# A Minibinder for Phenylalanyl-tRNA Synthetase Subunit Alpha

A protein surface that mixes exposed strands, nonpolar side chains and charged groups poses several problems at once. A partner must cover the hydrocarbon, accommodate the polar backbone and find a tolerable arrangement of charges. The site considered here, on the alpha subunit of phenylalanyl-tRNA synthetase from Bacteroidota, is such a surface, and its partner is an 89-residue minibinder.

Target sequence, possibly a single domain: MRKDIEIPTVEGVDIAAVLEWNEEFMQNTWYAYLFNNTDKDMEAILIVSQASGIIDGEERATGSFRHAFPKLAPKESQKIELFDEAVFQLNNHFFLTFFTDAKLHDKAFTFPANSVSEDKLIELENSDKKGVLAL

Starting binder: NLDFAFFEDGSLLILYYIPGDRFQAVLLKKNEEDGEYDDDELDDAIRTVADAFGVDDVDEDLVDEIKDAIKDDGADEDELEELFKKLLQ

Co-folded model of the target and the binder:
Amino acid sequence: MRKDIEIPTVEGVDIAAVLEWNEEFMQNTWYAYLFNNTDKDMEAILIVSQASGIIDGEERATGSFRHAFPKLAPKESQKIELFDEAVFQLNNHFFLTFFTDAKLHDKAFTFPANSVSEDKLIELENSDKKGVLAL
Amino acid sequence: NLDFAFFEDGSLLILYYIPGDRFQAVLLKKNEEDGEYDDDELDDAIRTVADAFGVDDVDEDLVDEIKDAIKDDGADEDELEELFKKLLQ
């Protein structure tokens, strides 16, 4: 007998493109951020990012970038990486794995091409940051 | 079809999947009091991965080498990948 294993929909875990002041660059800078809007610790967090699409009629793809964080507490956020405006015209994918309550979860996020811009900033839940949510 | 991540808190994540199967993981943590991995948990983790890849008879010397590599401070993900590739041949 084959048992179906249901993977629960992961709610309250989001990735956003956040615009914030960078003291080193002396300018507002885009970053990808992970948000834990759950009531549980996220542990053993692994994020892989990749961008792909068409620029000037040619296919382009970045390599994969990998980020690991041991823990993210409830209602907190984690800066993932600088989000270079040069890649906004590509589709940007973020693949997340993490544990809660000793159970593995994964979630995929996408910023569609040309979806990240300052005029689309919103206030983000449980945060004073402003950003554009990935889909 | 194997990936490894060492975290700053000493946790080790082993991610694996076999085509047609679900994405799976083993997460190993050091004991809070002595900062060491439990030997039985290491052994079980290695054999769980081997079993997922259909390895009937594991090379016991390789299991011991993998356990030693995991226990070593500053364990090298490339070394672990090489050892697991040998184990799974």

All structures and binding effects described here come from computation, not experiment. Each design mutates the template, meaning the best binder so far.

## The first strand and neighbouring positions

The first design, F7Y, alters a phenylalanine on the binder's first strand that rests against target Ala44, Ile45, Ala68, Phe69 and Pro70. The variant gives a gain in predicted affinity and becomes the template. Tyr7 keeps this packing and adds hydrogen bonding to the target backbone at Ala44 and Ile45, while binder Leu13 picks up target Leu46. The hydroxyl probably helps by satisfying backbone polar groups without disturbing the ring's fit.

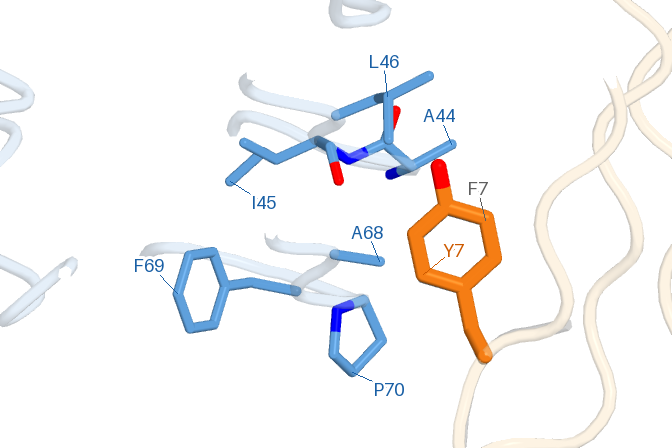
F7Y beside target Ala44, Ile45, Leu46, Ala68, Phe69 and Pro70, with the old side chain gray, the new one orange and target residues blue. Each close-up shows one of several predicted models, with close polar atoms joined by dashes; the text follows the consensus of the predictions, so the two can differ.

D9M replaces a binder loop aspartate that lies against target Pro70. In silico, the mutation should greatly lower affinity for the target. The variant cannot be placed reliably, so no contacts are available to explain the loss.

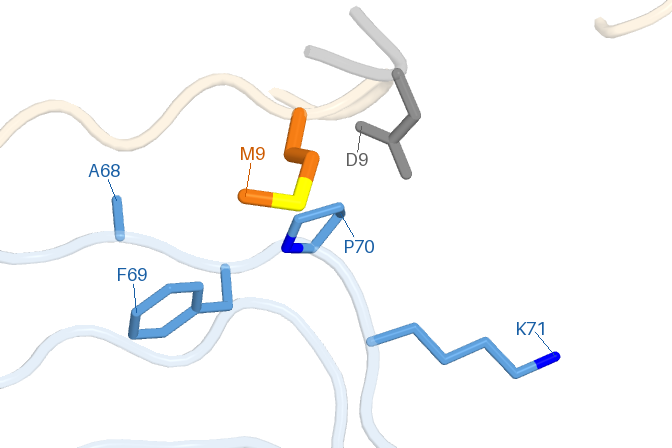
D9M, overlaid on the template's pose, near target Ala68, Phe69, Pro70 and Lys71.

L27K puts a charge on the third strand, where the binder's leucine touches target Ala44 and Phe99. Following this mutation, predicted binding is reduced. Lys27 retains Ala44 and forms a salt bridge with target Glu43, but it leaves Phe99, and binder Lys29 loses its own bridge to Glu43. The design apparently gives up nonpolar packing merely to exchange one ion pair for another.

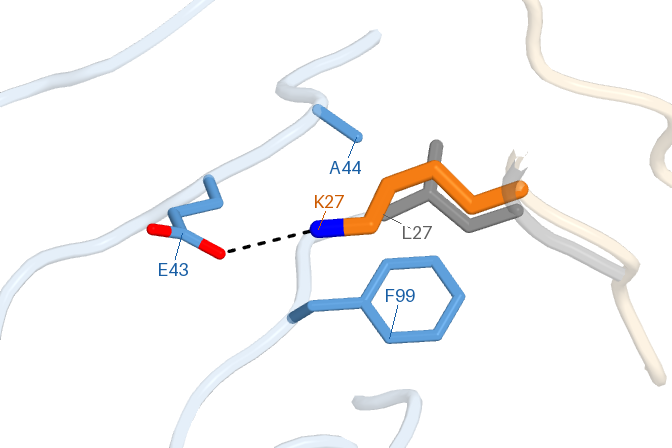
L27K with target Glu43, Ala44 and Phe99.

Y7W enlarges the binder ring that sits among target Ala44, Ile45, Ala68, Phe69 and Pro70, and removes its hydroxyl. The computed outcome for engagement of the target is a large loss. No dependable binding arrangement emerges. Since both phenylalanine and tyrosine fit here, the indole may be too bulky or the wrong shape.

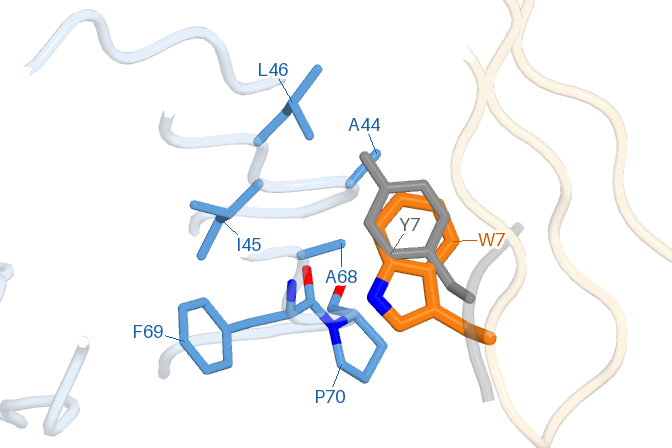
Y7W with target Ala44, Ile45, Leu46, Ala68, Phe69 and Pro70.

## The sheet face and its charged borders

A25G removes a methyl group on the binder's third strand that contacts target Phe99 and Leu104. Predicted affinity goes up, and the mutation is carried forward. Gly25 only grazes those residues, and binder Leu13 loses contact with target Leu46, so the contacts alone do not explain the gain. Possibly the missing side chain lets the surfaces settle together with less strain.

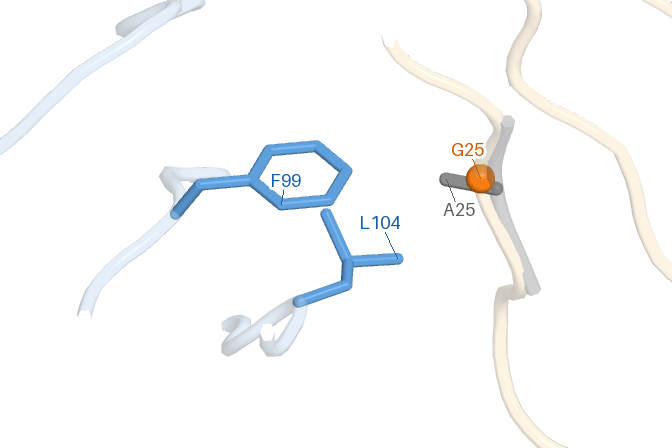
A25G opposite target Phe99 and Leu104.

D3E lengthens a first-strand acid that forms a salt bridge with target Arg66. Following the mutation, the modelled complex shows essentially unchanged binding, and the template keeps Asp3. Glu3 makes the same bridge, and binder Glu77 regains a pairing with Arg66 seen in the starting design. The flexible arginine seems able to accommodate either length of acid.

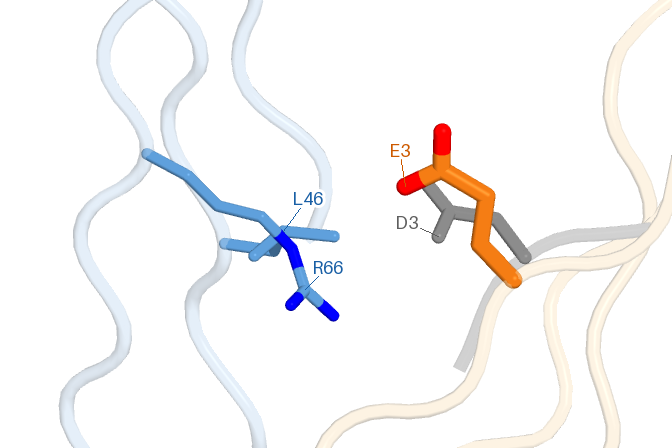
D3E near target Leu46 and Arg66.

K29E reverses the charge of the binder loop lysine paired with target Glu43. This variant brings a loss of predicted affinity. Glu29 pairs with target Arg2 instead. That bridge is apparently a poor substitute, perhaps because the new carboxylate also brings negative charge near Glu43.

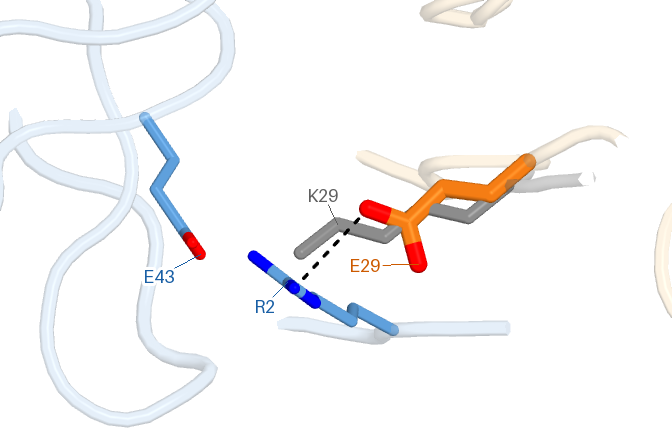
K29E with target Arg2 and Glu43.

A5V enlarges a first-strand alanine that leans on target Leu46. In silico, this should raise affinity, and Val5 joins the template. Its partner is still Leu46. Valine probably covers the leucine more fully, and its branched side chain is also well suited to a strand.

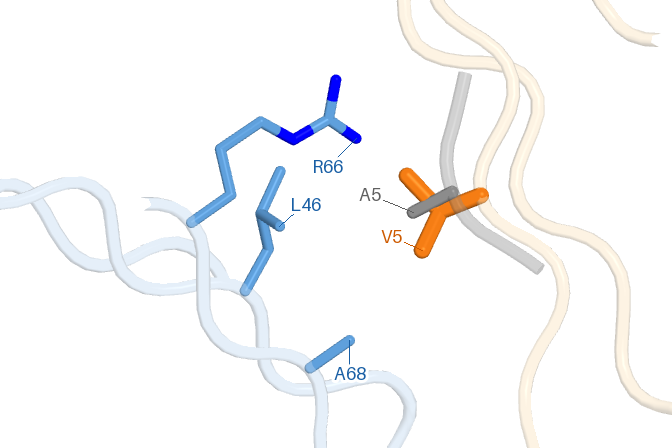
A5V with target Leu46, Arg66 and Ala68.

## The loops at the rim

R22Y exchanges a binder loop arginine, which lies along target Ile7, for an aromatic residue. Following the exchange, binding is predicted to be reduced. Tyr22 makes no lasting contact with the target, suggesting that the ring cannot reproduce the way arginine meets Ile7.

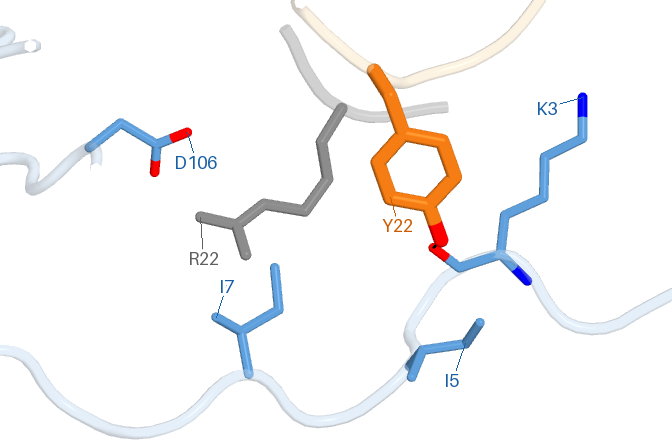
R22Y near target Lys3, Ile5, Ile7 and Asp106.

D9Y places an aromatic ring at the binder aspartate that touches target Pro70. The expected outcome for target engagement is a large loss. As with methionine, the bound position is uncertain and offers no direct explanation. Both replacements are larger and uncharged, so the loop may depend on aspartate's small size, its charge or its suitability for turns.

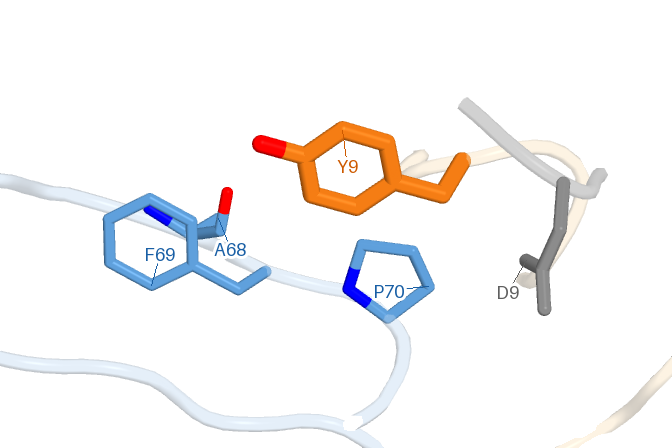
D9Y, overlaid on the template's pose, near target Ala68, Phe69 and Pro70.

R22M substitutes a flexible, neutral chain for the binder arginine against target Ile7. Predicted affinity for this variant goes down. Met22, like Tyr22, finds no stable partner, so nonpolar character seems insufficient. Arginine's reach or positive charge may be what holds it in place, although no salt bridge is seen.

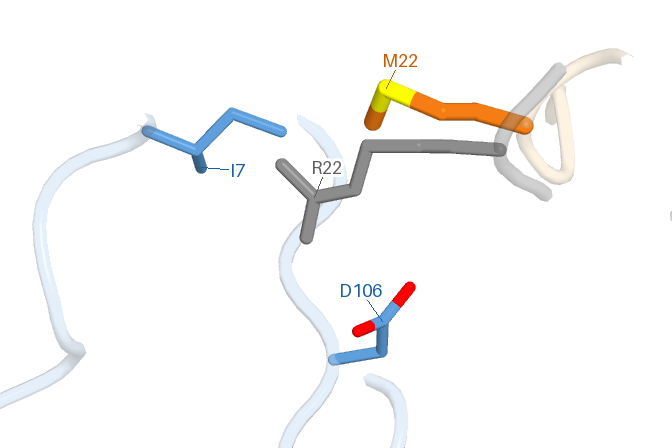
R22M near target Ile7 and Asp106.

## The strands and the surrounding fold

L13I moves the branch point of a second-strand side chain that contacts target Phe99. Following this mutation, the modelled complex shows severely impaired binding. Ile13 still touches Phe99, so the contacts do not account for the drop. Branching next to the backbone may disturb the fit against the target or within the binder itself.

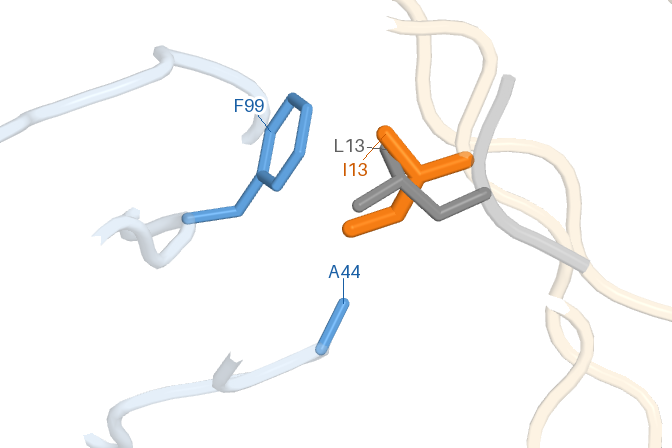
L13I with target Ala44 and Phe99.

F4I changes a first-strand residue whose backbone hydrogen-bonds to target Arg66 in the starting design, but which only brushes it in the current template. The variant yields a gain in predicted affinity and becomes the new template. Ile4 has equally marginal contact with Arg66. The benefit may therefore be indirect, with isoleucine supporting the strand that carries binder Val5 and Tyr7.

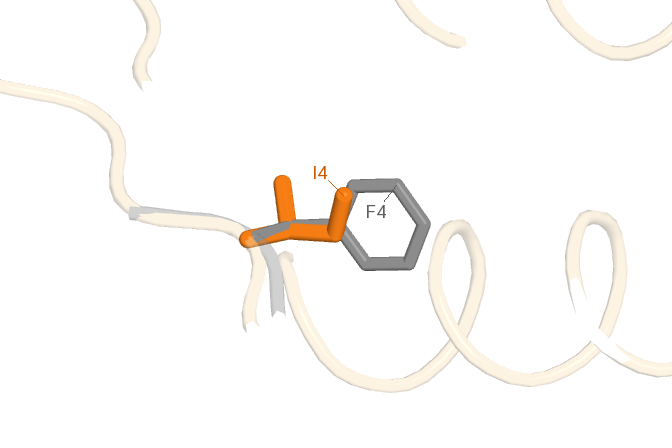
F4I, with no target residue close enough to be drawn.

D59N neutralizes a binder loop aspartate that has no persistent target contact. In silico, it should not appreciably alter affinity, and it is not retained. Asn59 also lacks a target partner, which probably explains the indifference.

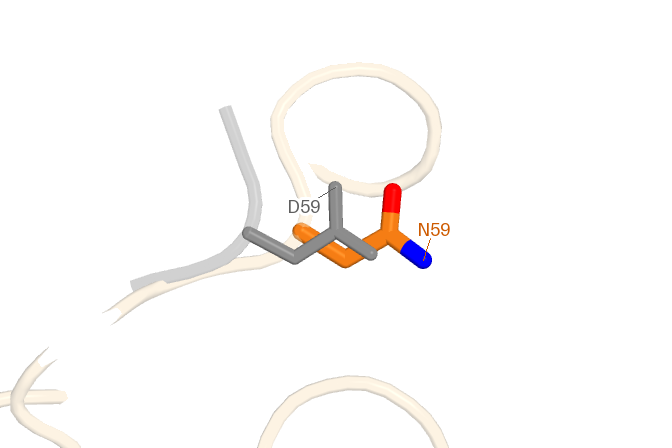
D59N, with no target residue in drawing range.

D56N makes the same exchange at another binder loop position without a regular partner on the target. Following it, predicted binding is essentially unaltered, and Asp56 stays. The amide forms no steady contact either, so this charge appears to matter little for recognition.

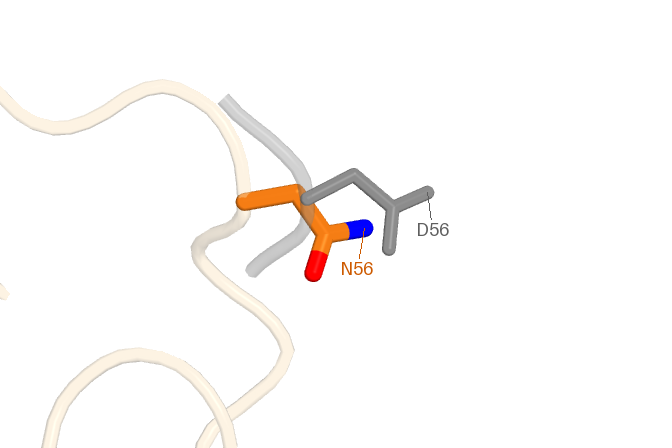
D56N, with no target residue near enough to show.

T48I replaces a threonine in the binder's first helix that makes no sustained contact with the target. The computed outcome for engagement is no real change, and the template keeps Thr48. Ile48 likewise stays unengaged, so its added hydrocarbon presumably covers nothing on the target.

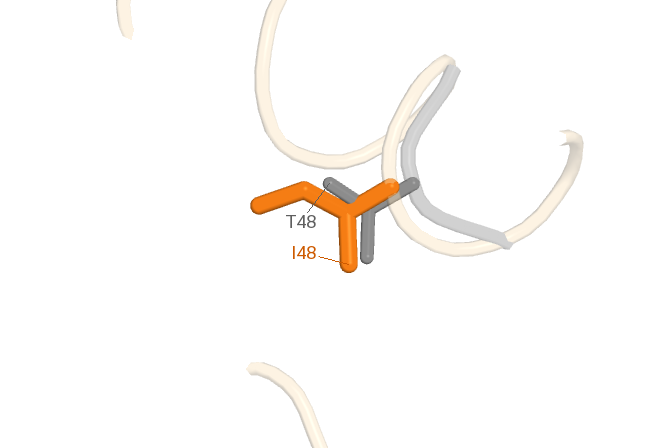
T48I, with no target residue close enough to appear.

G25I installs a branched side chain where the binder's glycine skims target Phe99 and Leu104. Predicted affinity goes down sharply. The variant has no trustworthy bound structure. With glycine favored over alanine and isoleucine far behind, crowding is the likely cause.

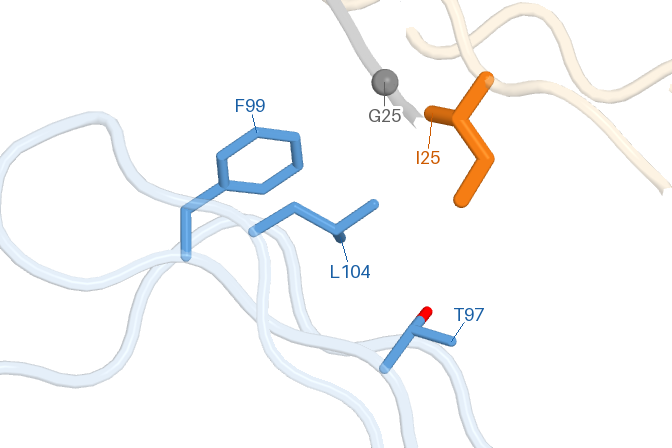
G25I opposite target Thr97, Phe99 and Leu104.

## The assembled interface

The best design overall is F4I/A5V/F7Y/A25G. It is predicted to bind far better than the starting binder, and its interface is modelled with confidence.

Final binder: NLDIVFYEDGSLLILYYIPGDRFQGVLLKKNEEDGEYDDDELDDAIRTVADAFGVDDVDEDLVDEIKDAIKDDGADEDELEELFKKLLQ

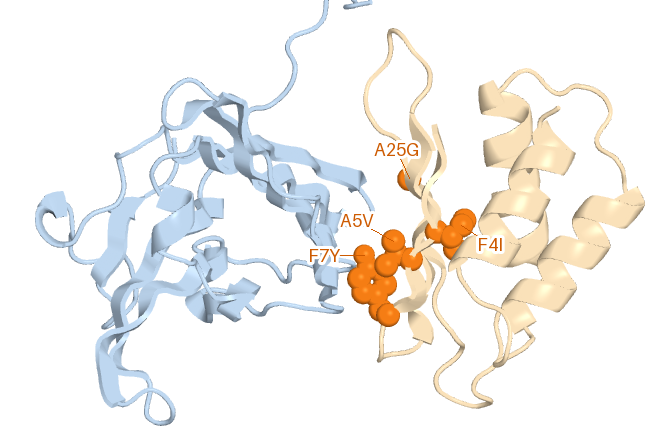
The final complex, with the target pale blue, the binder pale orange and side chains that differ from the start as orange spheres.

The predictions favor a closely fitted, largely nonpolar sheet face. Binder Tyr7 packs among target Ala44, Ile45, Ala68, Phe69 and Pro70 while hydrogen-bonding to the backbone, and binder Val5 covers target Leu46. The binder's Leu13 and Leu27 meet target Phe99, and its Leu15, never varied, lies on target Thr97 and Leu104. Glycine is preferred at binder position 25 and isoleucine at position 4, although neither makes much contact.

At the rim, the models favor keeping binder Asp9 against target Pro70, binder Arg22 against target Ile7 and binder Lys29 paired with target Glu43. The backbone of binder Gly20 also hydrogen-bonds to that of target Met1. The predictions most strongly disfavor tryptophan at binder position 7, large neutral residues at 9 and isoleucine at 13 or 25. They also count against lysine at 27, an acid at 29 and tyrosine or methionine at 22.